The target is a putative pterin-4-alpha-carbinolamine dehydratase from Gammaproteobacteria.

Target sequence: MTDLADRKCKNCEKDAIALNQNEIKSFLNSVNAEWQLVENGKSIKRAFKFPVYSRTIAFVNAVAWIATEEAHHPEMTIGYNYCEVSYSTHSINALTENDFICAAKIDLLVN

Starting nanobody (VHH), numbered sequentially along the chain: DVQLQASGGGSVQAGGSLRLSCVASQNIFGNHPAGWYRQVPGSQRERVALILFDFINYAGSVEGRFTISRDNAKNSIYLQMNNLKPEDSAVYYCRAVRRGSYWGQGTQVTVSS

Modelled complex:
């Protein structure tokens, strides 16, 4: 079975096409259920918790690596024992497949 | 392109230990997600452990009993399995992720009551 996490983010930011509501619902079913649709359907986010800061930062570095490899970057809010990761395609202020590909790759780290 | 070779499986009594090894044909484990998965016939592969840089995560059923480690000089990852239980019996696969997945051929682990 082909996993969403096995796909590559597309390098067409100027020509990005926003997902419609049905596509968003379908992609949400392909990622962990903790990813939530926010910003009136323009972003997804998931909060991750850890017992200590060093574990939190290790996760943050892993997410940063994924983002760098895919050339598609999240917003992250980092505390002592948590990291909230938010994805959106800022060039069009909407969700694209890339947002869900990166979410699926992050899911591999913890699920 | 990248080839992974898993080894170290075998048969042990419950409570015993095994150490699995996975060697890559090129340097991949130092900067790409890697881990161990297991599969019982008729089921999907399930994650056992994952490592990327300092980030390590385990399936809840093995946490405290299994330890993943990496030796970049040998292009290898390992899984130390302690206090083995019959429910740990499965074929174990190593995985590395770089734009897609590379899988090792499985190594059988069998734990007797």
């Amino acid at each position: 079975m082909t996993d969403l996490a096995d796909r590559k983010c597309k390098n067409c930011e100027k020509d990005a096409i926003a997902l419609n509501q049905n596509e968003i619902k379908s992609f949400l079913n392909s990622v962990n259920a903790e990813w939530q649709l926010v910003e009136n359907g323009k972003s997804i986010k998931r909060a991750f918790k850890f017992p200590v800061y060093s574990r939190t930062i290790a996760f943050v570095n892993a997410v940063a690596w994924i983002a760098t490899e895919e050339a598609h970057h999240p917003e992250m809010t980092i505390g002592y024992n948590y990291c909230e990761v938010s994805y959106s395609t800022h060039s069009i202020n909407a969700l694209t497949e890339n947002d869900f590909i990166c979410a699926a790759k992050i899911d591999l780290l913890v699920n | 392109d990248v080839q992974l070779q898993a080894s170290g499986g075998g048969s042990v009594q419950a409570g015993g230990s095994l150490r699995l090894s996975c060697v890559a044909s090129q340097n991949i484990f130092g900067n790409h997600p890697a881990g161990w998965y297991r599969q019982v016939p008729g089921s999907q592969r399930e994650r056992v452990a994952l490592i990327l840089f300092d980030f390590i995560n385990y399936a809840g059923s093995v946490e405290g009993r299994f330890t993943i480690s990496r030796d970049n000089a040998k292009n290898s990852i390992y899984l130390q399995m302690n206090n083995l239980k019959p429910e740990d019996s499965a074929v174990y696969y190593c995985r590395a992720v770089r734009r897609g997945s590379y899988w090792g051929q499985g190594t059988q682990v069998t734990v007797s009551s």

All structures and binding effects described here come from computation rather than measurement.

Relative to the starting design, the first incumbent, Arg99Lys in CDR3 is predicted to give an equivalent binder. Arg99 packs against target Lys8, hydrogen-bonds to the backbone of target Glu69 and forms a salt bridge with target Glu70. Lysine keeps the charge but only grazes target Asp6. Elsewhere, binder Phe55 gains target Ala62 and binder Arg95 loses target Leu108. The arginine's polar contacts appear dispensable, and the incumbent stays.

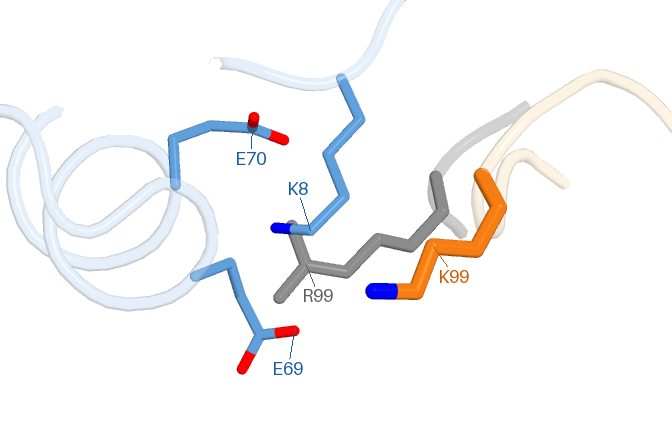
Arg99Lys near target Lys8, Glu69 and Glu70, with the old side chain gray, the new one orange and target residues blue. These views use one predicted model apiece and draw its polar contacts as dashes; a bond that most other predictions lack is treated as absent in the text.

Predicted binding under Phe53Glu, in CDR2, is preserved. Glutamate packs on target Trp65 as phenylalanine does, so an aromatic ring seems unnecessary here. Binder Asn31 replaces His32 and Pro33 in packing against that tryptophan, while binder Leu52 and Phe55 pick up target Leu109 and Ala62, respectively. The edit is not kept.

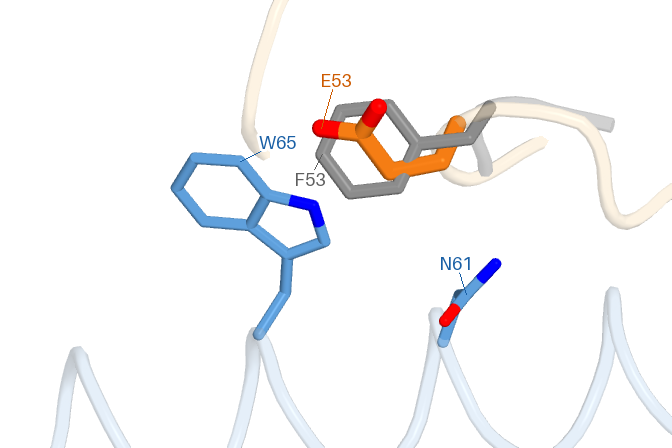
Phe53Glu with target Asn61 and Trp65.

Gly100Ala against the incumbent is a predicted tie. This CDR3 glycine makes only marginal contact with target Asp6. The variant's pose is uncertain, so the effect of the added methyl group cannot be read, and glycine stays.

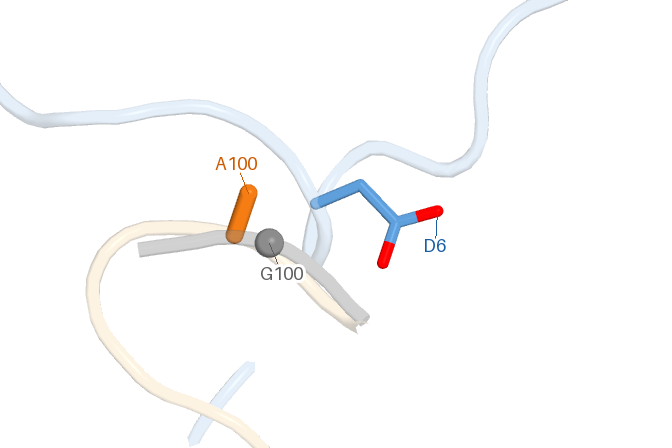
Gly100Ala with target Asp6.

His32Phe, in CDR1, is a probable wash in the prediction. Histidine packs on target Trp65. Phenylalanine offers another flat ring, without hydrogen-bonding groups, but the variant is not placed reliably enough to show whether it does the same job. Histidine is retained.

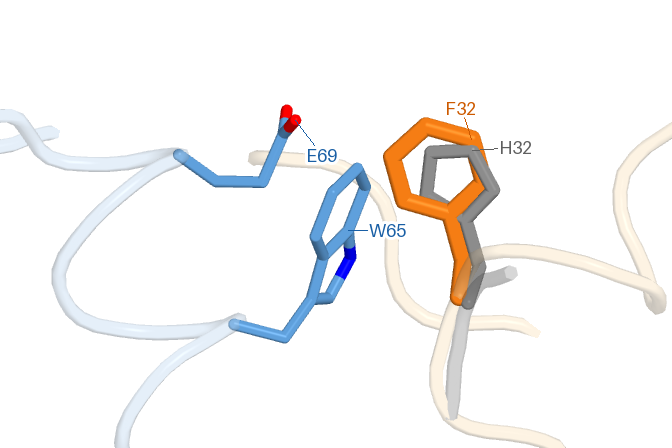
His32Phe with target Trp65 and Glu69.

For Pro33Arg, also in CDR1, the computed binding outlook is likely negative. Proline packs on target Trp65, and the variant has no dependable pose. A long, charged side chain may sit poorly beside this largely nonpolar surface. The edit is dropped.

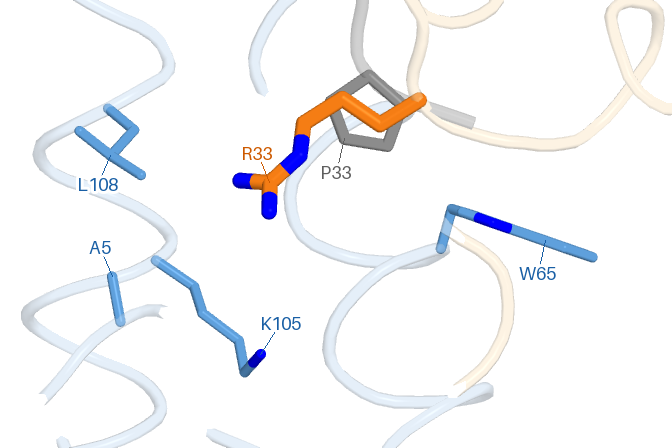
Pro33Arg with target Ala5, Trp65, Lys105 and Leu108.

Relative to the incumbent, Arg99Ser is predicted to bind equally well. The short serine gives up the CDR3 arginine's bonds to target Glu69 and Glu70 and only brushes target Asp6 and Lys8. As with lysine, the loss costs nothing evident, perhaps because exposed polar groups are served nearly as well by water. The incumbent stands.

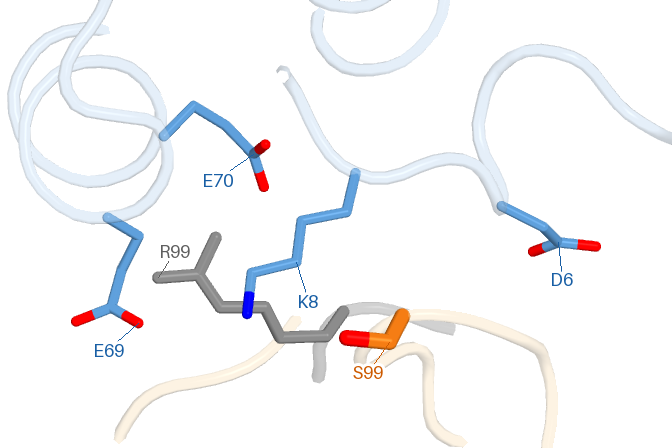
Arg99Ser with target Asp6, Lys8, Glu69 and Glu70.

Under Asn57Gln, in CDR2, modelled binding is impaired. Asparagine hydrogen-bonds to the backbone of target Leu109 and Val110, near the chain's end. Glutamine carries the same amide one methylene farther out, which may spoil that geometry, though the variant's placement is too uncertain to tell. Asparagine stays.

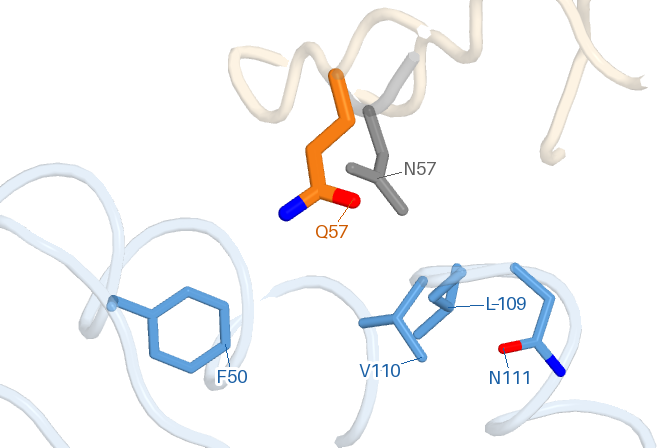
Asn57Gln with target Phe50, Leu109, Val110 and Asn111.

Between Leu50Val, in CDR2, and the incumbent, the predicted advantage goes to the variant. Leucine packs on target Leu108 and Leu109, whereas valine touches only Leu109. Binder Asn31 also takes over packing on target Trp65 from His32 and Pro33. Lost contacts do not explain a gain, but the smaller side chain may let its neighbours settle better against the target's helices. This variant becomes the incumbent.

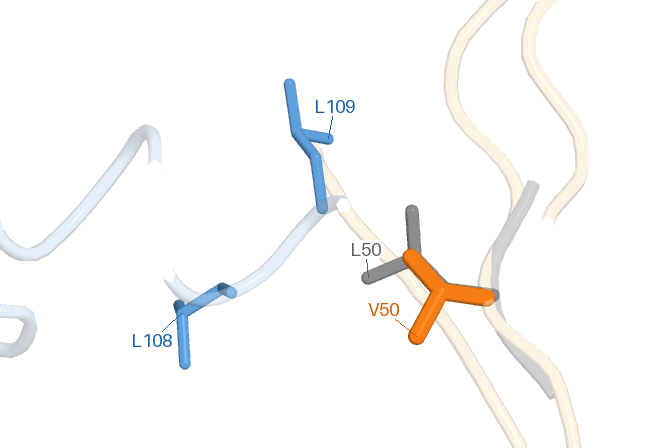
Leu50Val with target Leu108 and Leu109.

Leu52Ile, in CDR2, is a probable impairment in the prediction, and a large one. Leu52 now nestles among target Ala62, Trp65, Ile66 and Leu109, and the isoleucine variant cannot be positioned with confidence. The two residues are equal in size and similarly hydrophobic, so branching closer to the backbone plausibly breaks a close fit. Leucine is kept.

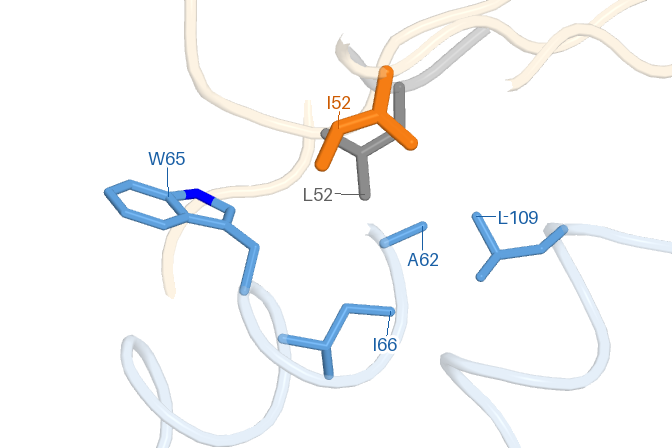
Leu52Ile with target Ala62, Trp65, Ile66 and Leu109.

The computed binding outlook for Ile56Pro is strongly negative. This CDR2 isoleucine scarcely reaches target Arg55, so its own contact cannot account for the loss, and the variant yields no reliable pose. Proline removes a backbone hydrogen-bond donor and restricts the chain, which could displace the flanking binder Phe55 and Asn57. The edit is discarded.

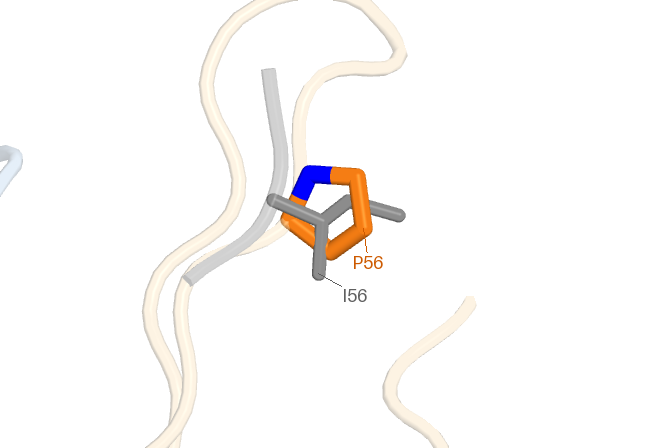
Ile56Pro, with the variant laid onto the earlier design's pose and no target residue close enough to be drawn.

Relative to the incumbent, His32Arg makes the nanobody a poorer predicted binder. The CDR1 histidine by now only skims target Glu69, and arginine forms a salt bridge with it. That new contact does not explain the decline. Ordering and desolvating a flexible, charged side chain may cost more than the bridge returns, a burden the earlier phenylalanine would not share. Histidine remains.

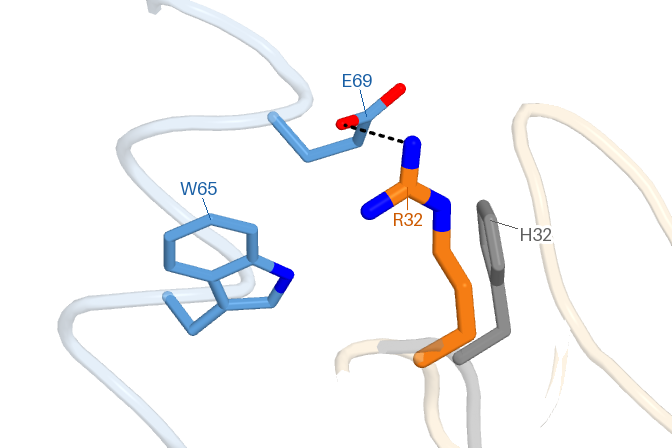
His32Arg with target Trp65 and Glu69.

Predicted binding under Phe55Glu, in CDR2, is severely impaired. The phenylalanine ring lies against target Phe50, Ala58, Phe59, Ala62 and Leu109, a wholly nonpolar patch. No trustworthy pose emerges for the variant, but glutamate would presumably forfeit this packing and bring a charge among side chains that cannot pair with it. Phenylalanine is retained.

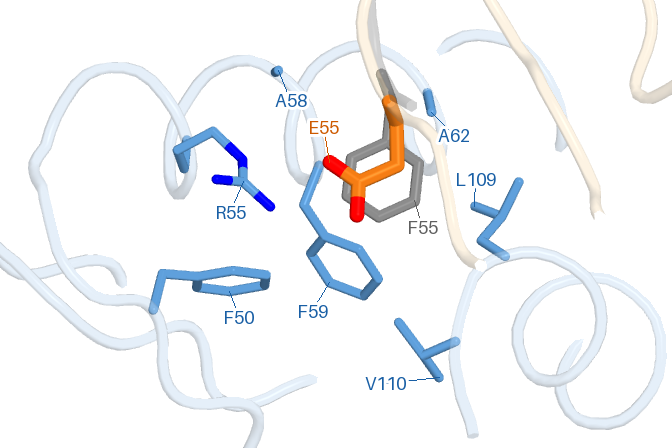
Phe55Glu with target Phe50, Arg55, Ala58, Phe59, Ala62, Leu109 and Val110.

Leu52Arg against the incumbent gives a wide predicted advantage to the incumbent. The variant's binding geometry is unresolved. Arginine is probably too long and too polar for the space that the CDR2 leucine fills among target Ala62, Trp65, Ile66 and Leu109. Together with the isoleucine result, this suggests that the site selects for shape and that hydrophobicity alone is not enough. The edit is rejected.

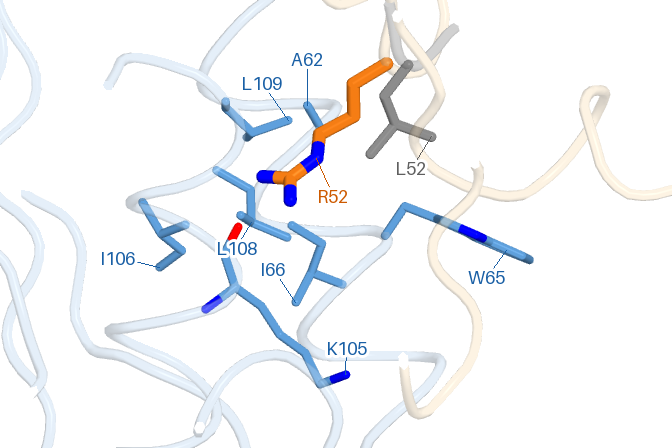
Leu52Arg, laid onto the earlier design's pose, with target Ala62, Trp65, Ile66, Lys105, Ile106, Leu108 and Leu109.

Arg99Trp is a probable improvement in the prediction. In the incumbent, this CDR3 arginine only packs on target Lys8. Tryptophan keeps that contact, packs on target Glu70 as well and hydrogen-bonds to it. A broad, rigid indole can cover the aliphatic stems of charged residues while donating a hydrogen bond, which may be why it helps where lysine and serine do not. The edit is carried forward alongside Leu50Val.

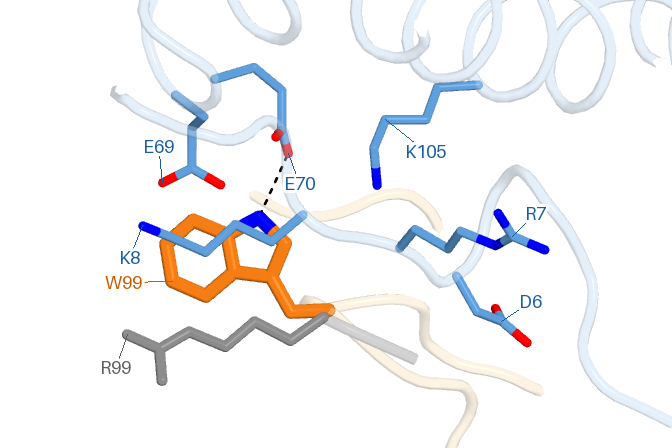
Arg99Trp with target Asp6, Arg7, Lys8, Glu69, Glu70 and Lys105.

For Leu52Ile, repeated on the new incumbent, the computed outlook is strongly negative. Leucine still packs on target Ala62, Trp65, Ile66 and Leu109, and the variant again lacks a credible pose. The tryptophan in CDR3 does not appear to relax the shape requirement in CDR2, and leucine stays.

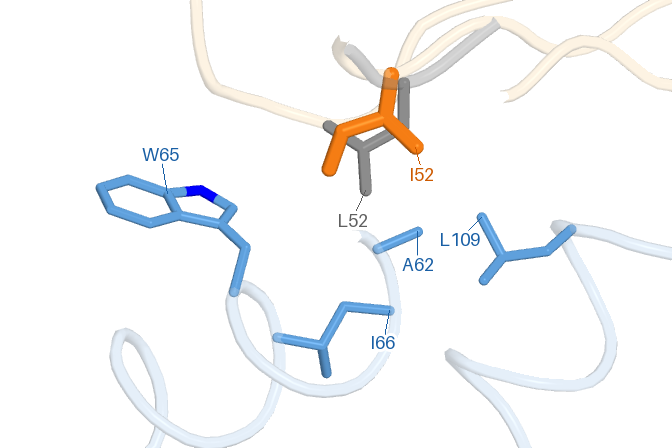
Leu52Ile with target Ala62, Trp65, Ile66 and Leu109.

Relative to the incumbent, Phe53Leu makes the nanobody a far better predicted binder. Both CDR2 side chains pack on target Trp65, so the local contact does not explain the size of the gain. However, binder Arg47, in the framework, acquires hydrogen bonds to the backbone of target Asp107 and Leu108. A compact nonpolar residue may let the nanobody seat better, without the charge that glutamate brings to this position. The variant becomes the incumbent.

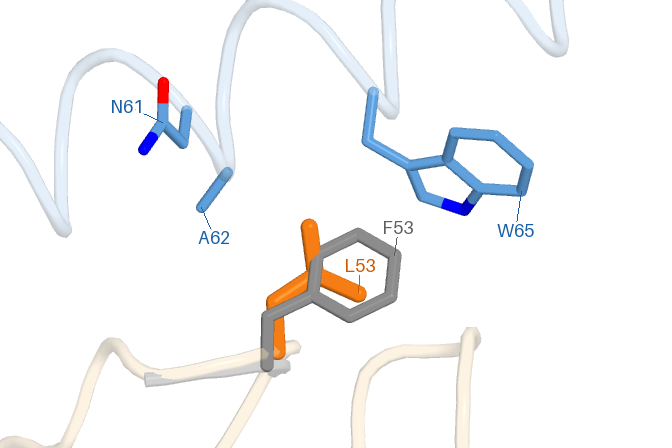
Phe53Leu with target Asn61, Ala62 and Trp65.

Modelled binding under Pro33Tyr is preserved. The CDR1 proline now lies just within reach of target Leu108, whereas tyrosine packs on both Leu108 and Leu109, and binder Leu53 gains target Asn61. In exchange, binder Arg47 loses its bonds to the backbone of target Asp107 and Leu108, and binder Ser101 loses its backbone hydrogen bond to target Asp6. Gains and losses seem to cancel, and proline stays. The tie suggests that the earlier arginine's problem is not bulk alone.

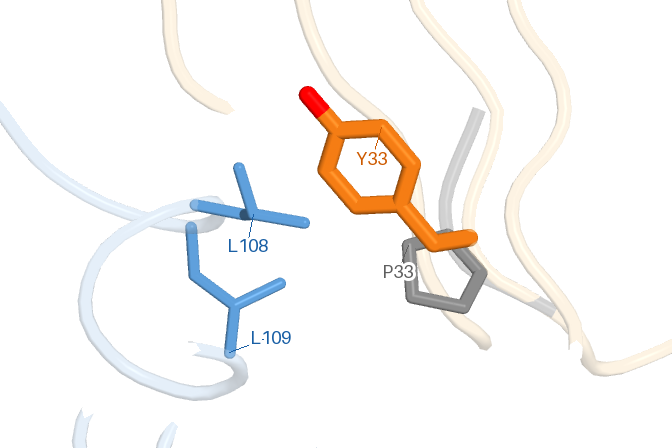
Pro33Tyr with target Leu108 and Leu109.

The best design overall carries Leu50Val, Phe53Leu and Arg99Trp. It has a confidently modelled interface and is predicted to bind far better than the starting nanobody.

Final sequence: DVQLQASGGGSVQAGGSLRLSCVASQNIFGNHPAGWYRQVPGSQRERVAVILLDFINYAGSVEGRFTISRDNAKNSIYLQMNNLKPEDSAVYYCRAVRWGSYWGQGTQVTVSS

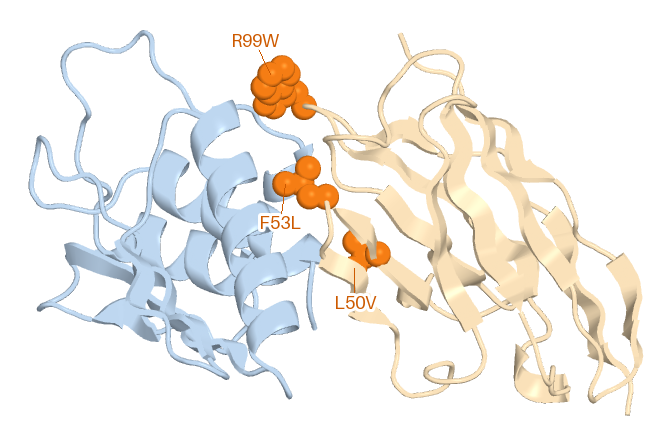
The whole final complex, with the target pale blue, the binder pale orange and the side chains that differ from the start as orange spheres.

For this target, the predictions favor closely fitted nonpolar side chains in CDR2. Binder position 52 calls for leucine against target Ala62, Ile66 and Leu109, and position 55 for a hydrophobic ring against target Phe50, Ala58, Phe59 and Leu109. Beside them, smaller aliphatic residues do better than the originals: valine at 50 on target Leu109, and leucine at 53 on target Trp65. In CDR3, tryptophan at 99 is preferred over a basic or small residue next to target Lys8 and Glu70.

Polar contacts surround this core in the final model. Binder Arg47 bonds to the backbone of target Asp107, Leu108 and Val110, binder Asn31 and His32 to target Trp65 and Glu69, binder Arg95 to target Asp3, and binder Gly100 and Ser101 to target Asp6. Most of these are untested by edits.

The predictions disfavor isoleucine or arginine at binder position 52, glutamate at 55, proline at 56, glutamine at 57 and arginine at 32 or 33. Neither a chemically conservative swap nor an added salt bridge is a safe bet on this surface, where the fit of each side chain appears to matter more.